Interface variants of a nanobody against Death-on-curing protein

A helical glutamate, set among leucine and isoleucine side chains, is the most distinctive residue of this site on the Death-on-curing protein from Hyphomicrobiales. A pair of loop aspartates adds a second acidic area. The binder is a 120-residue nanobody (VHH). All structures and effects on binding described here are computed rather than measured.

Target sequence: MSEPVWINVPLATDIHSEQLALFGGPAGLRDRALLESALARAPNKYVYGETDLAALAAAYAFGLARNHPFIDGNKRAAFGCMIVFLGLNDIDFDVEPAMAAAAILALAAGEVDEDGLTRWIRDNWPKGAAS

Starting nanobody: QVQLVESGGGMVQPGGSLRLSCAASGFDFSYRVMSWVRRAPGKGPEWVSDISPVGGTTYYADSVKGRFTISRDNAKNTLYLQMNSLKPEDTALYYCVKNLLFRRGEYDSWGQGTQVTVSS

Here is the predicted structure of the unmutated complex.
Amino acid sequence: MSEPVWINVPLATDIHSEQLALFGGPAGLRDRALLESALARAPNKYVYGETDLAALAAAYAFGLARNHPFIDGNKRAAFGCMIVFLGLNDIDFDVEPAMAAAAILALAAGEVDEDGLTRWIRDNWPKGAAS
Amino acid sequence: QVQLVESGGGMVQPGGSLRLSCAASGFDFSYRVMSWVRRAPGKGPEWVSDISPVGGTTYYADSVKGRFTISRDNAKNTLYLQMNSLKPEDTALYYCVKNLLFRRGEYDSWGQGTQVTVSS
């Protein structure tokens, strides 16, 4: 398997901006270092042997939901980055938005951990998609 | 500034073929799901096809499956639609459409369209 396509700061910022355009909320990046730290989580896991795209997608969602780098829309940005990462790596992850939002809220509330989110992503894996 | 410029439309007899192109600029084409959507005379928009950012996954409306092939060349920022075995009901204005980053099927920007006319 080739190295995944990663989300960078400009792309994460675009994802966040699109979430705000759809759903409202104040614009702004509260802390760039927290954003960079959140986005580094998945590539760092890959360097240490993690090759499961679901685990890497969960790492993006976890990092953003925990680090809260934007003024508003951090949960939506977490969901957006998860979806976009999978799509860039040819996994069309298509669940009901309310179902995805509930999973991210549970993660942010500490009701499910990163491994739990990984299992949830795998449980909802697109039919016929490569692992 | 986002620009989507379609070309390759024209008149063709039933059973014929056309290849549509869409030149994209003003955004990072390689990150986007891209779509073709068509609008027949007197009708609303009808989704035709989607292609994933790297081109590994494609989707088609039932009405065009097996006849149309969507493709992309990310090095040239160009989207394609190969249309074979064309029918009169394929007559429409064909739009190149940029999807939102996180939501396939939500349309952000549209081209002006290229006309396809299939008639005897």

Numbering is sequential along each chain and follows no antibody scheme. In the starting model, the target glutamate, E18, forms a salt bridge with binder R32 and a backbone hydrogen bond with binder L101. CDR3 residues L100, L101 and F102 cover the target's helical surface from L11 to L22, while Y31 of CDR1 and P53 of CDR2 rest on target L88. At the acidic loop, binder S52 hydrogen-bonds to target D90, and binder Y59 and R104 engage target D92. Each trial edits the best design so far, called the template, and is compared with it.

Trial 1. For L101F and F102L, the predicted change in binding is a large decrease. In the template's CDR3, L101 lies against target L11, D14, I15 and E18, and F102 against target E18, Q19 and L22. The variant cannot be placed reliably on the target, so its contacts are unknown. Because the swap preserves the loop's composition, the result suggests that the shape at each position matters beyond overall hydrophobicity.

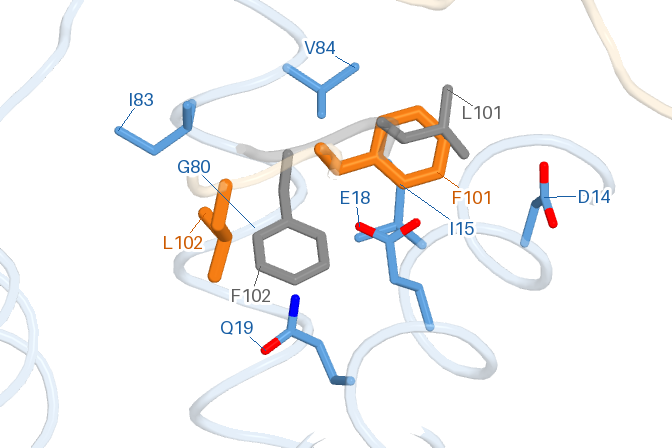
Binder edits L101F and F102L near target I15, E18, Q19 and V84, with old side chains in gray, new ones in orange and target residues in blue. Throughout, dashed lines are the polar contacts of just the one model drawn; a bond that most other predictions lack is treated as absent in the text.

Trial 2. The variant with F102S and R103V is predicted to form a much weaker complex than the template does. Serine removes the ring that covers target E18, Q19 and L22, while valine replaces a CDR3 arginine that has no consistent partner in this template. No dependable binding geometry emerges. Lost packing at binder position 102 is a plausible cause, but the edits cannot be separated.

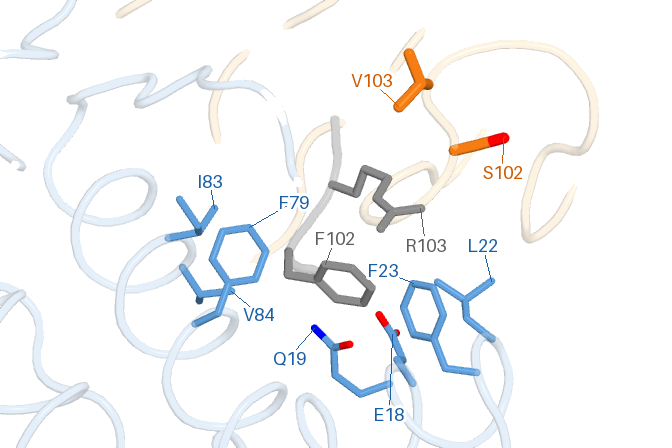
Binder edits F102S and R103V, superimposed on the template's pose, with target E18, Q19, L22 and F23.

Trial 3. The binder with V54S and E106D is predicted to outbind the template. In CDR2, V54 only grazes target L88 and D90, whereas S54 hydrogen-bonds to D90. Binder F102 also picks up contact with target I83. Position 106 in CDR3 has no lasting contact as either acid, so the likelier source of the gain is the serine, whose small hydroxyl suits a carboxylate better than valine's methyl groups do. Both edits pass into the new template.

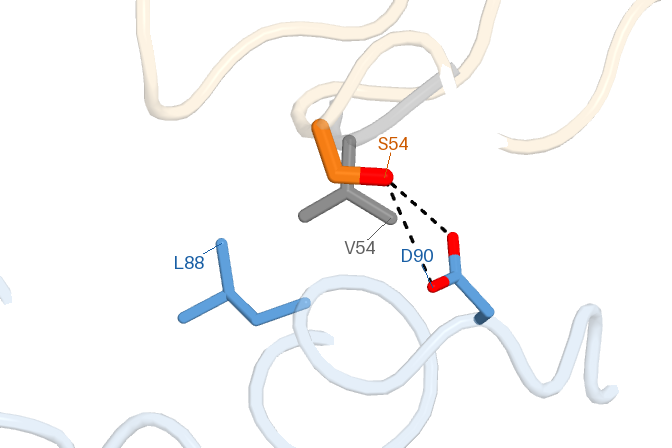
Binder edit V54S with target L88 and D90.

Trial 4. After T57R, F102T and D106E, modelled binding to the target is greatly improved. In CDR3, F102 lies against target Q19, L22 and I83. T102 instead hydrogen-bonds to target E18 and Q19, makes a backbone hydrogen bond with E18 and sits against target G80. In CDR2, R57 lies along target D90, which T57 scarcely reaches, bringing a positive charge to the acidic loop. Binder position 106 returns to glutamate, still without a partner. Elsewhere, binder Y31 gains a hydrogen bond to target N8, while target E18 loses its salt bridge with binder R32 and its packing with binder L101. Threonine plausibly satisfies polar groups that a phenyl ring can only cover, although R57 may share the credit. This variant becomes the template.

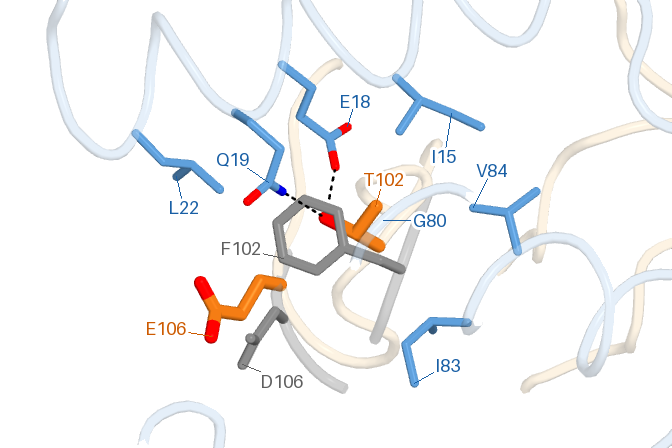
Binder edits F102T and D106E with target E18, Q19, L22 and G80.

Trial 5. The computed effect of V33A, L101Y and R103G is a decrease in binding. Y101 keeps the leucine's contacts, adds packing with target E18 and V84, and hydrogen-bonds to target D14. Binder R32 also forms salt bridges with D14 and E18. However, G103 gives up the contact that R103 makes with target L22 in this template, and binder T102 loses its hydrogen bonds to E18. Position 33 in CDR1 has no stable contact before or after. The added interactions apparently fail to offset the losses, and the template is kept.

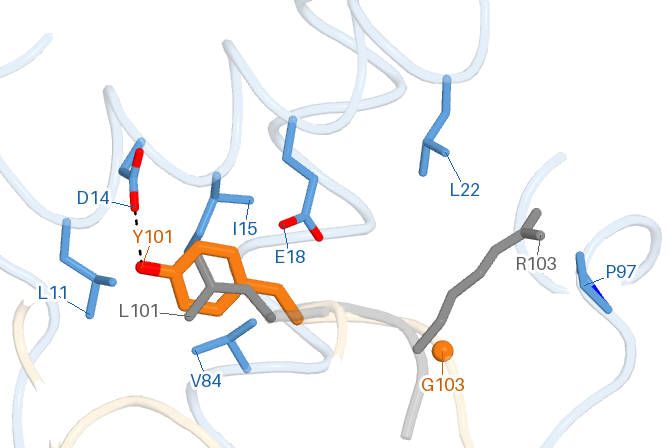
Binder edits L101Y and R103G with target D14, E18, L22 and V84.

Trial 6. With P53S and T102F, the complex is predicted to be far less tight than with the template. The edits remove the CDR2 proline that rests on target L88 and the CDR3 hydroxyl directed at target E18 and Q19. The variant's position is too uncertain for new contacts to be read. Earlier templates accommodate F102, so the ring alone seems unlikely to prevent docking, and losing the rigid proline may contribute.

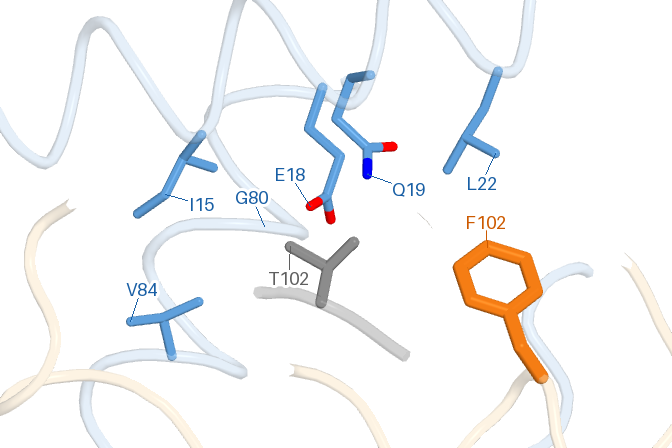
Binder edit T102F, overlaid on the template's pose, with target E18, Q19, L22 and G80.

Trial 7. The binder with Y31F, S54Y and T102S is expected to underperform the template by a wide margin. F31 lacks the hydroxyl for bonding to target N8, and Y54 puts a bulky ring where serine meets target D90. S102 keeps a hydroxyl but drops threonine's methyl group, which may help it fit beside target G80. With no trustworthy model of this complex, the loss cannot be assigned to any one edit.

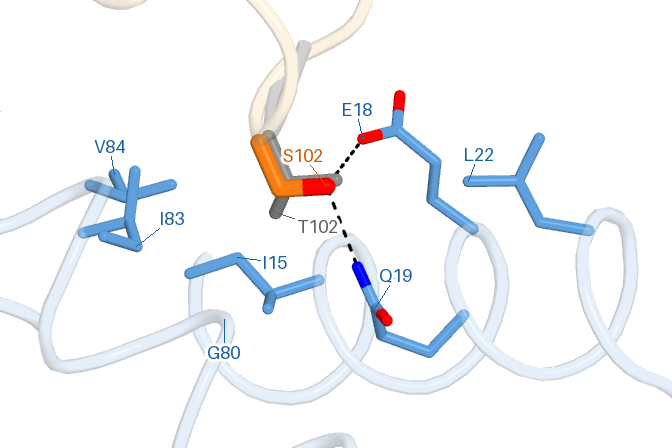
Binder edit T102S with target I15, E18, Q19 and G80.

Trial 8. Following Y59T and L101V, predicted binding is sharply reduced. In the template, Y59 of CDR2 hydrogen-bonds to target D92, and L101 of CDR3 contacts target L11, D14 and I15. Both replacements are shorter and branch close to the backbone, so they may fall short of these partners. This remains an inference, since the variant settles into no clear binding mode.

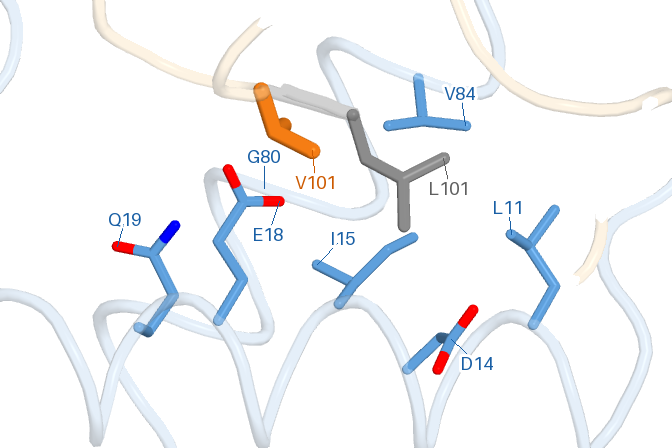
Binder edit L101V with target L11, D14, I15 and E18.

Trial 9. For Y31I, P53L and L100E, the computed change is a large drop in binding. Binder Y31 and P53 both lie against target L88, with Y31 also reaching target N8 and L11, and binder L100 contacts target E18 and L22. The variant has no reliable placement. A glutamate beside target E18 could be repelled, and the other edits could spoil the fit around L88.

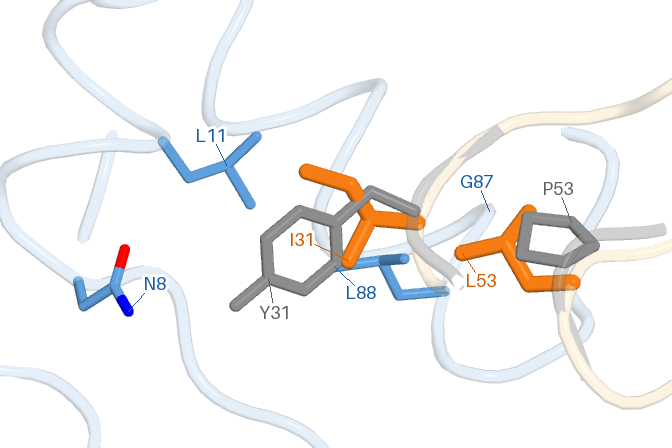
Binder edits P53L and Y31I, superimposed on the template's pose, with target N8, L11, G87 and L88.

Trial 10. The variant with S52R, S54G and Y59W is modelled as holding the target much less tightly than the template does. All these edits lie in CDR2. R52 lies against target D90, which S52 only brushes in this template, but G54 loses the hydrogen bond to D90. W59 makes only marginal contact with target D92, in place of the tyrosine's hydrogen bond. A nearby positive charge thus appears to be a poor substitute for well-placed hydroxyls at this loop.

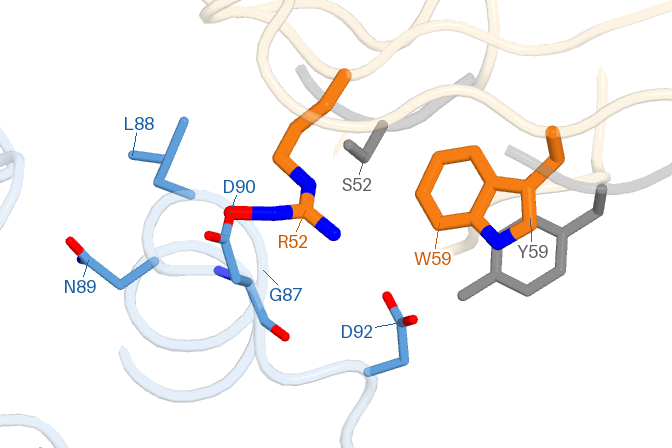
Binder edits S52R and Y59W with target L88, N89, D90 and D92.

Trial 11. The binder with S54G, L101F and T102F falls far below the template in predicted binding. F101 retains the leucine's contacts and extends its packing to target E18 and V84. F102 contacts target Q19, F23 and G80 and keeps the backbone hydrogen bond with E18, but threonine's side-chain bonds are gone. The hydrogen bonds from binder position 54 to target D90 and from binder Y31 to target N8 also disappear, while binder R32 regains its salt bridge with E18. Extra aromatic packing seemingly does not repay the lost hydrogen bonding.

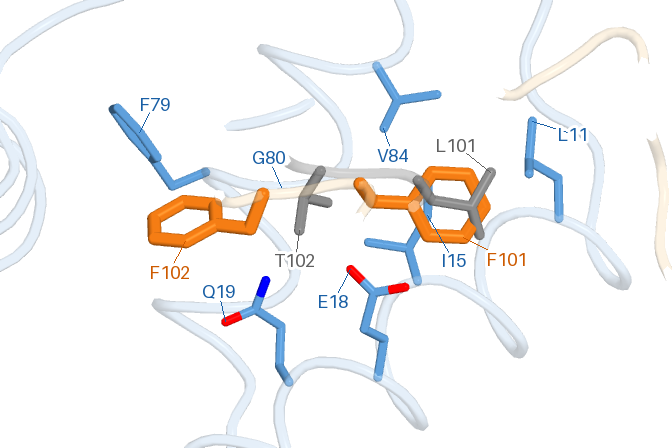
Binder edits T102F and L101F with target I15, E18, Q19, G80 and V84.

Trial 12. After S30K, Y31W and L101S, expected binding is greatly reduced. In CDR1, S30 only skims target L88, whereas Y31 fits against target N8, L11 and L88, where tryptophan may be too large. S101 removes most of the nonpolar surface that CDR3 presents to target L11 and I15. The modelled complex is too uncertain to distinguish these explanations.

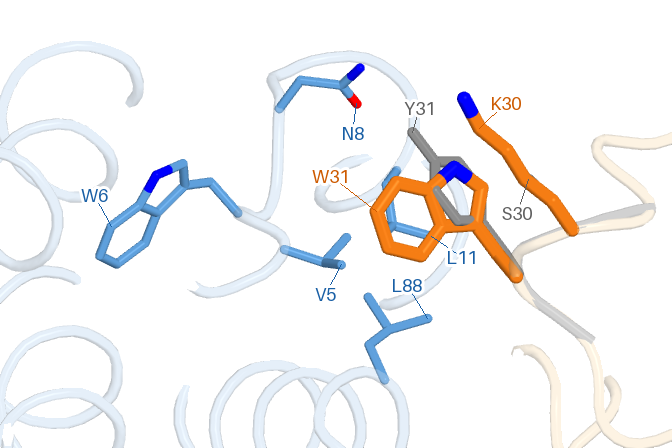
Binder edits Y31W and S30K, overlaid on the template's pose, with target N8, L11 and L88.

Trial 13. The predicted result of P53M, L101Y and T102R is a large decrease in binding. Methionine replaces the proline on target L88, and bulkier residues replace the CDR3 pair that meets target I15, E18 and Q19. No credible arrangement is obtained. Since Y101 is accommodated in trial 5, suspicion falls more on the lost proline or on fitting a long arginine into threonine's place beside target G80.

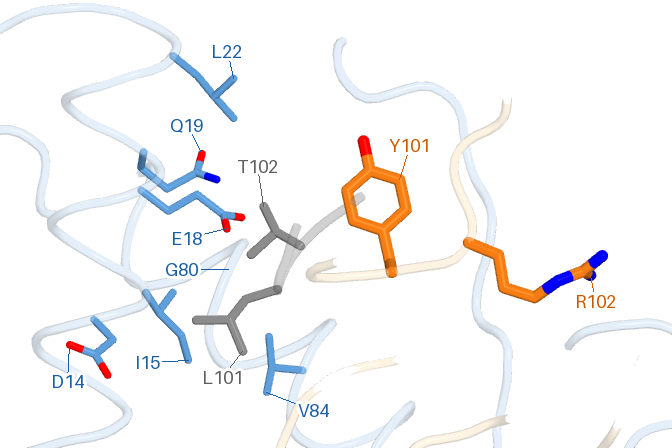
Binder edits T102R and L101Y, superimposed on the template's pose, with target D14, E18, Q19 and G80.

Trial 14. With V33A and R103G, the complex is computed to be much weaker than with the template. As in trial 5, A33 has no regular partner, G103 loses contact with target L22, and binder T102 loses its hydrogen bonds to target E18. That glutamate instead regains its salt bridge with binder R32 and packing with binder L101. A flexible glycine, or a smaller residue at position 33, may unsettle CDR3. Trial 5 differs only by L101Y and loses less, which suggests that the tyrosine helps in this background.

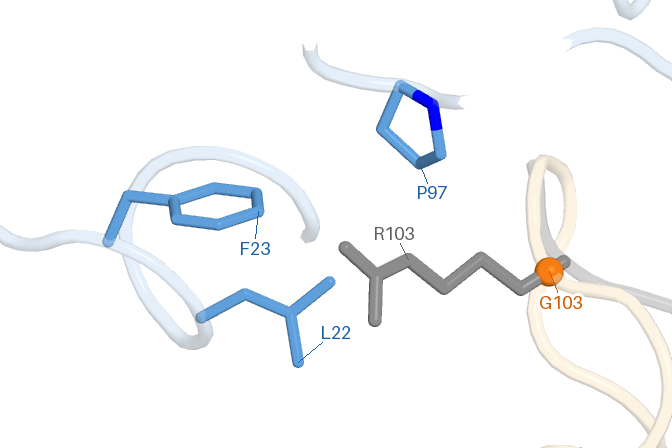
Binder edit R103G with target L22, F23 and P97.

Trial 15. The binder with R57K and T102Y is predicted to underperform the template. K57 preserves both the positive charge and the contact with target D90. Y102 keeps the backbone hydrogen bond with target E18, but lies against target L22 and F79 and lacks threonine's side-chain bonds to E18 and Q19. Binder R32 again pairs with E18. The contacts point to position 102 as the likelier cause, although neither edit is tested alone.

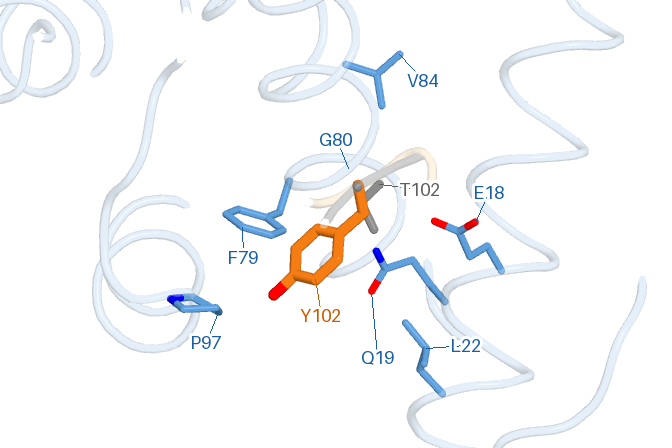
Binder edit T102Y with target E18, Q19, L22 and F79.

Trial 16. Following Y31F, S54R and R57Q, modelled binding is reduced. F31 still contacts target L11 and L88 but loses the hydrogen bond to target N8. R54 lies against target V5 and forgoes the serine's bond to target D90. Q57 stays on D90 and adds a hydrogen bond to its backbone, which apparently does not compensate for the missing hydroxyls and the other changes. The template is kept.

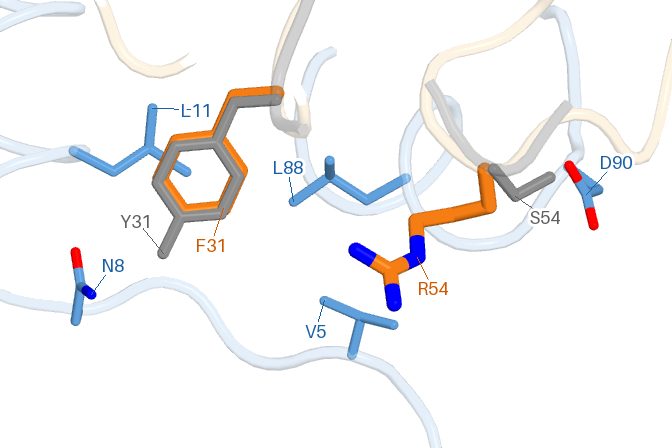
Binder edits Y31F and S54R with target V5, N8, L11, L88 and D90.

The highest-ranked design is the variant from trial 4, which differs from the start by V54S, T57R and F102T. It is predicted to bind far better than the starting nanobody, and its interface is modelled with moderate confidence.

Final nanobody: QVQLVESGGGMVQPGGSLRLSCAASGFDFSYRVMSWVRRAPGKGPEWVSDISPSGGRTYYADSVKGRFTISRDNAKNTLYLQMNSLKPEDTALYYCVKNLLTRRGEYDSWGQGTQVTVSS

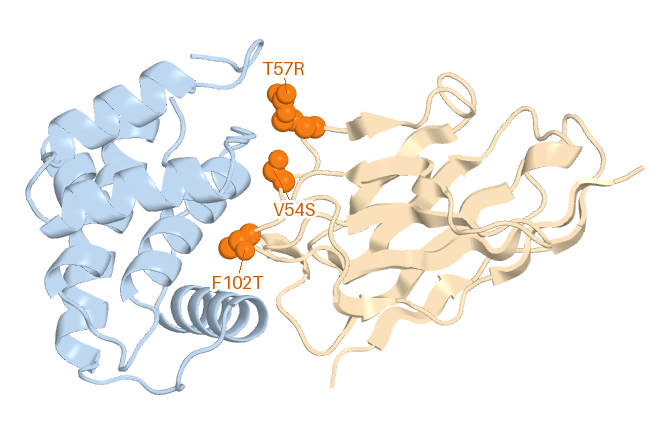
The whole final complex, with the target in pale blue, the binder in pale orange and the side chains that differ from the start as orange spheres.

Because every trial combines edits, the preferences at single positions are inferences. On the target's helical surface, the predictions favor a CDR3 that surrounds a small polar residue with packing side chains. Threonine at binder position 102 bonds to target E18 and Q19, while binder L100, L101 and R103 cover target L11, I15 and L22. Tyrosine may also serve at position 101. Around target L88, the favored binder residues are P53 and Y31, whose hydroxyl reaches target N8. At the acidic loop, they are S54 and R57 for target D90, and Y59 and R104 for target D92.

The predictions disfavor variants that put a bulky residue or serine at binder position 102, shorten L101, make position 100 acidic, replace P53, combine V33A with R103G, or remove the hydroxyls at positions 31, 54 and 59. Added aromatic packing and a salt bridge from binder R32 to target E18 both occur in lower-ranked variants, so neither is a dependable sign of progress. Overall, the predictions favor well-placed hydrogen bonds to target E18, Q19, D90 and D92, supported by close nonpolar packing.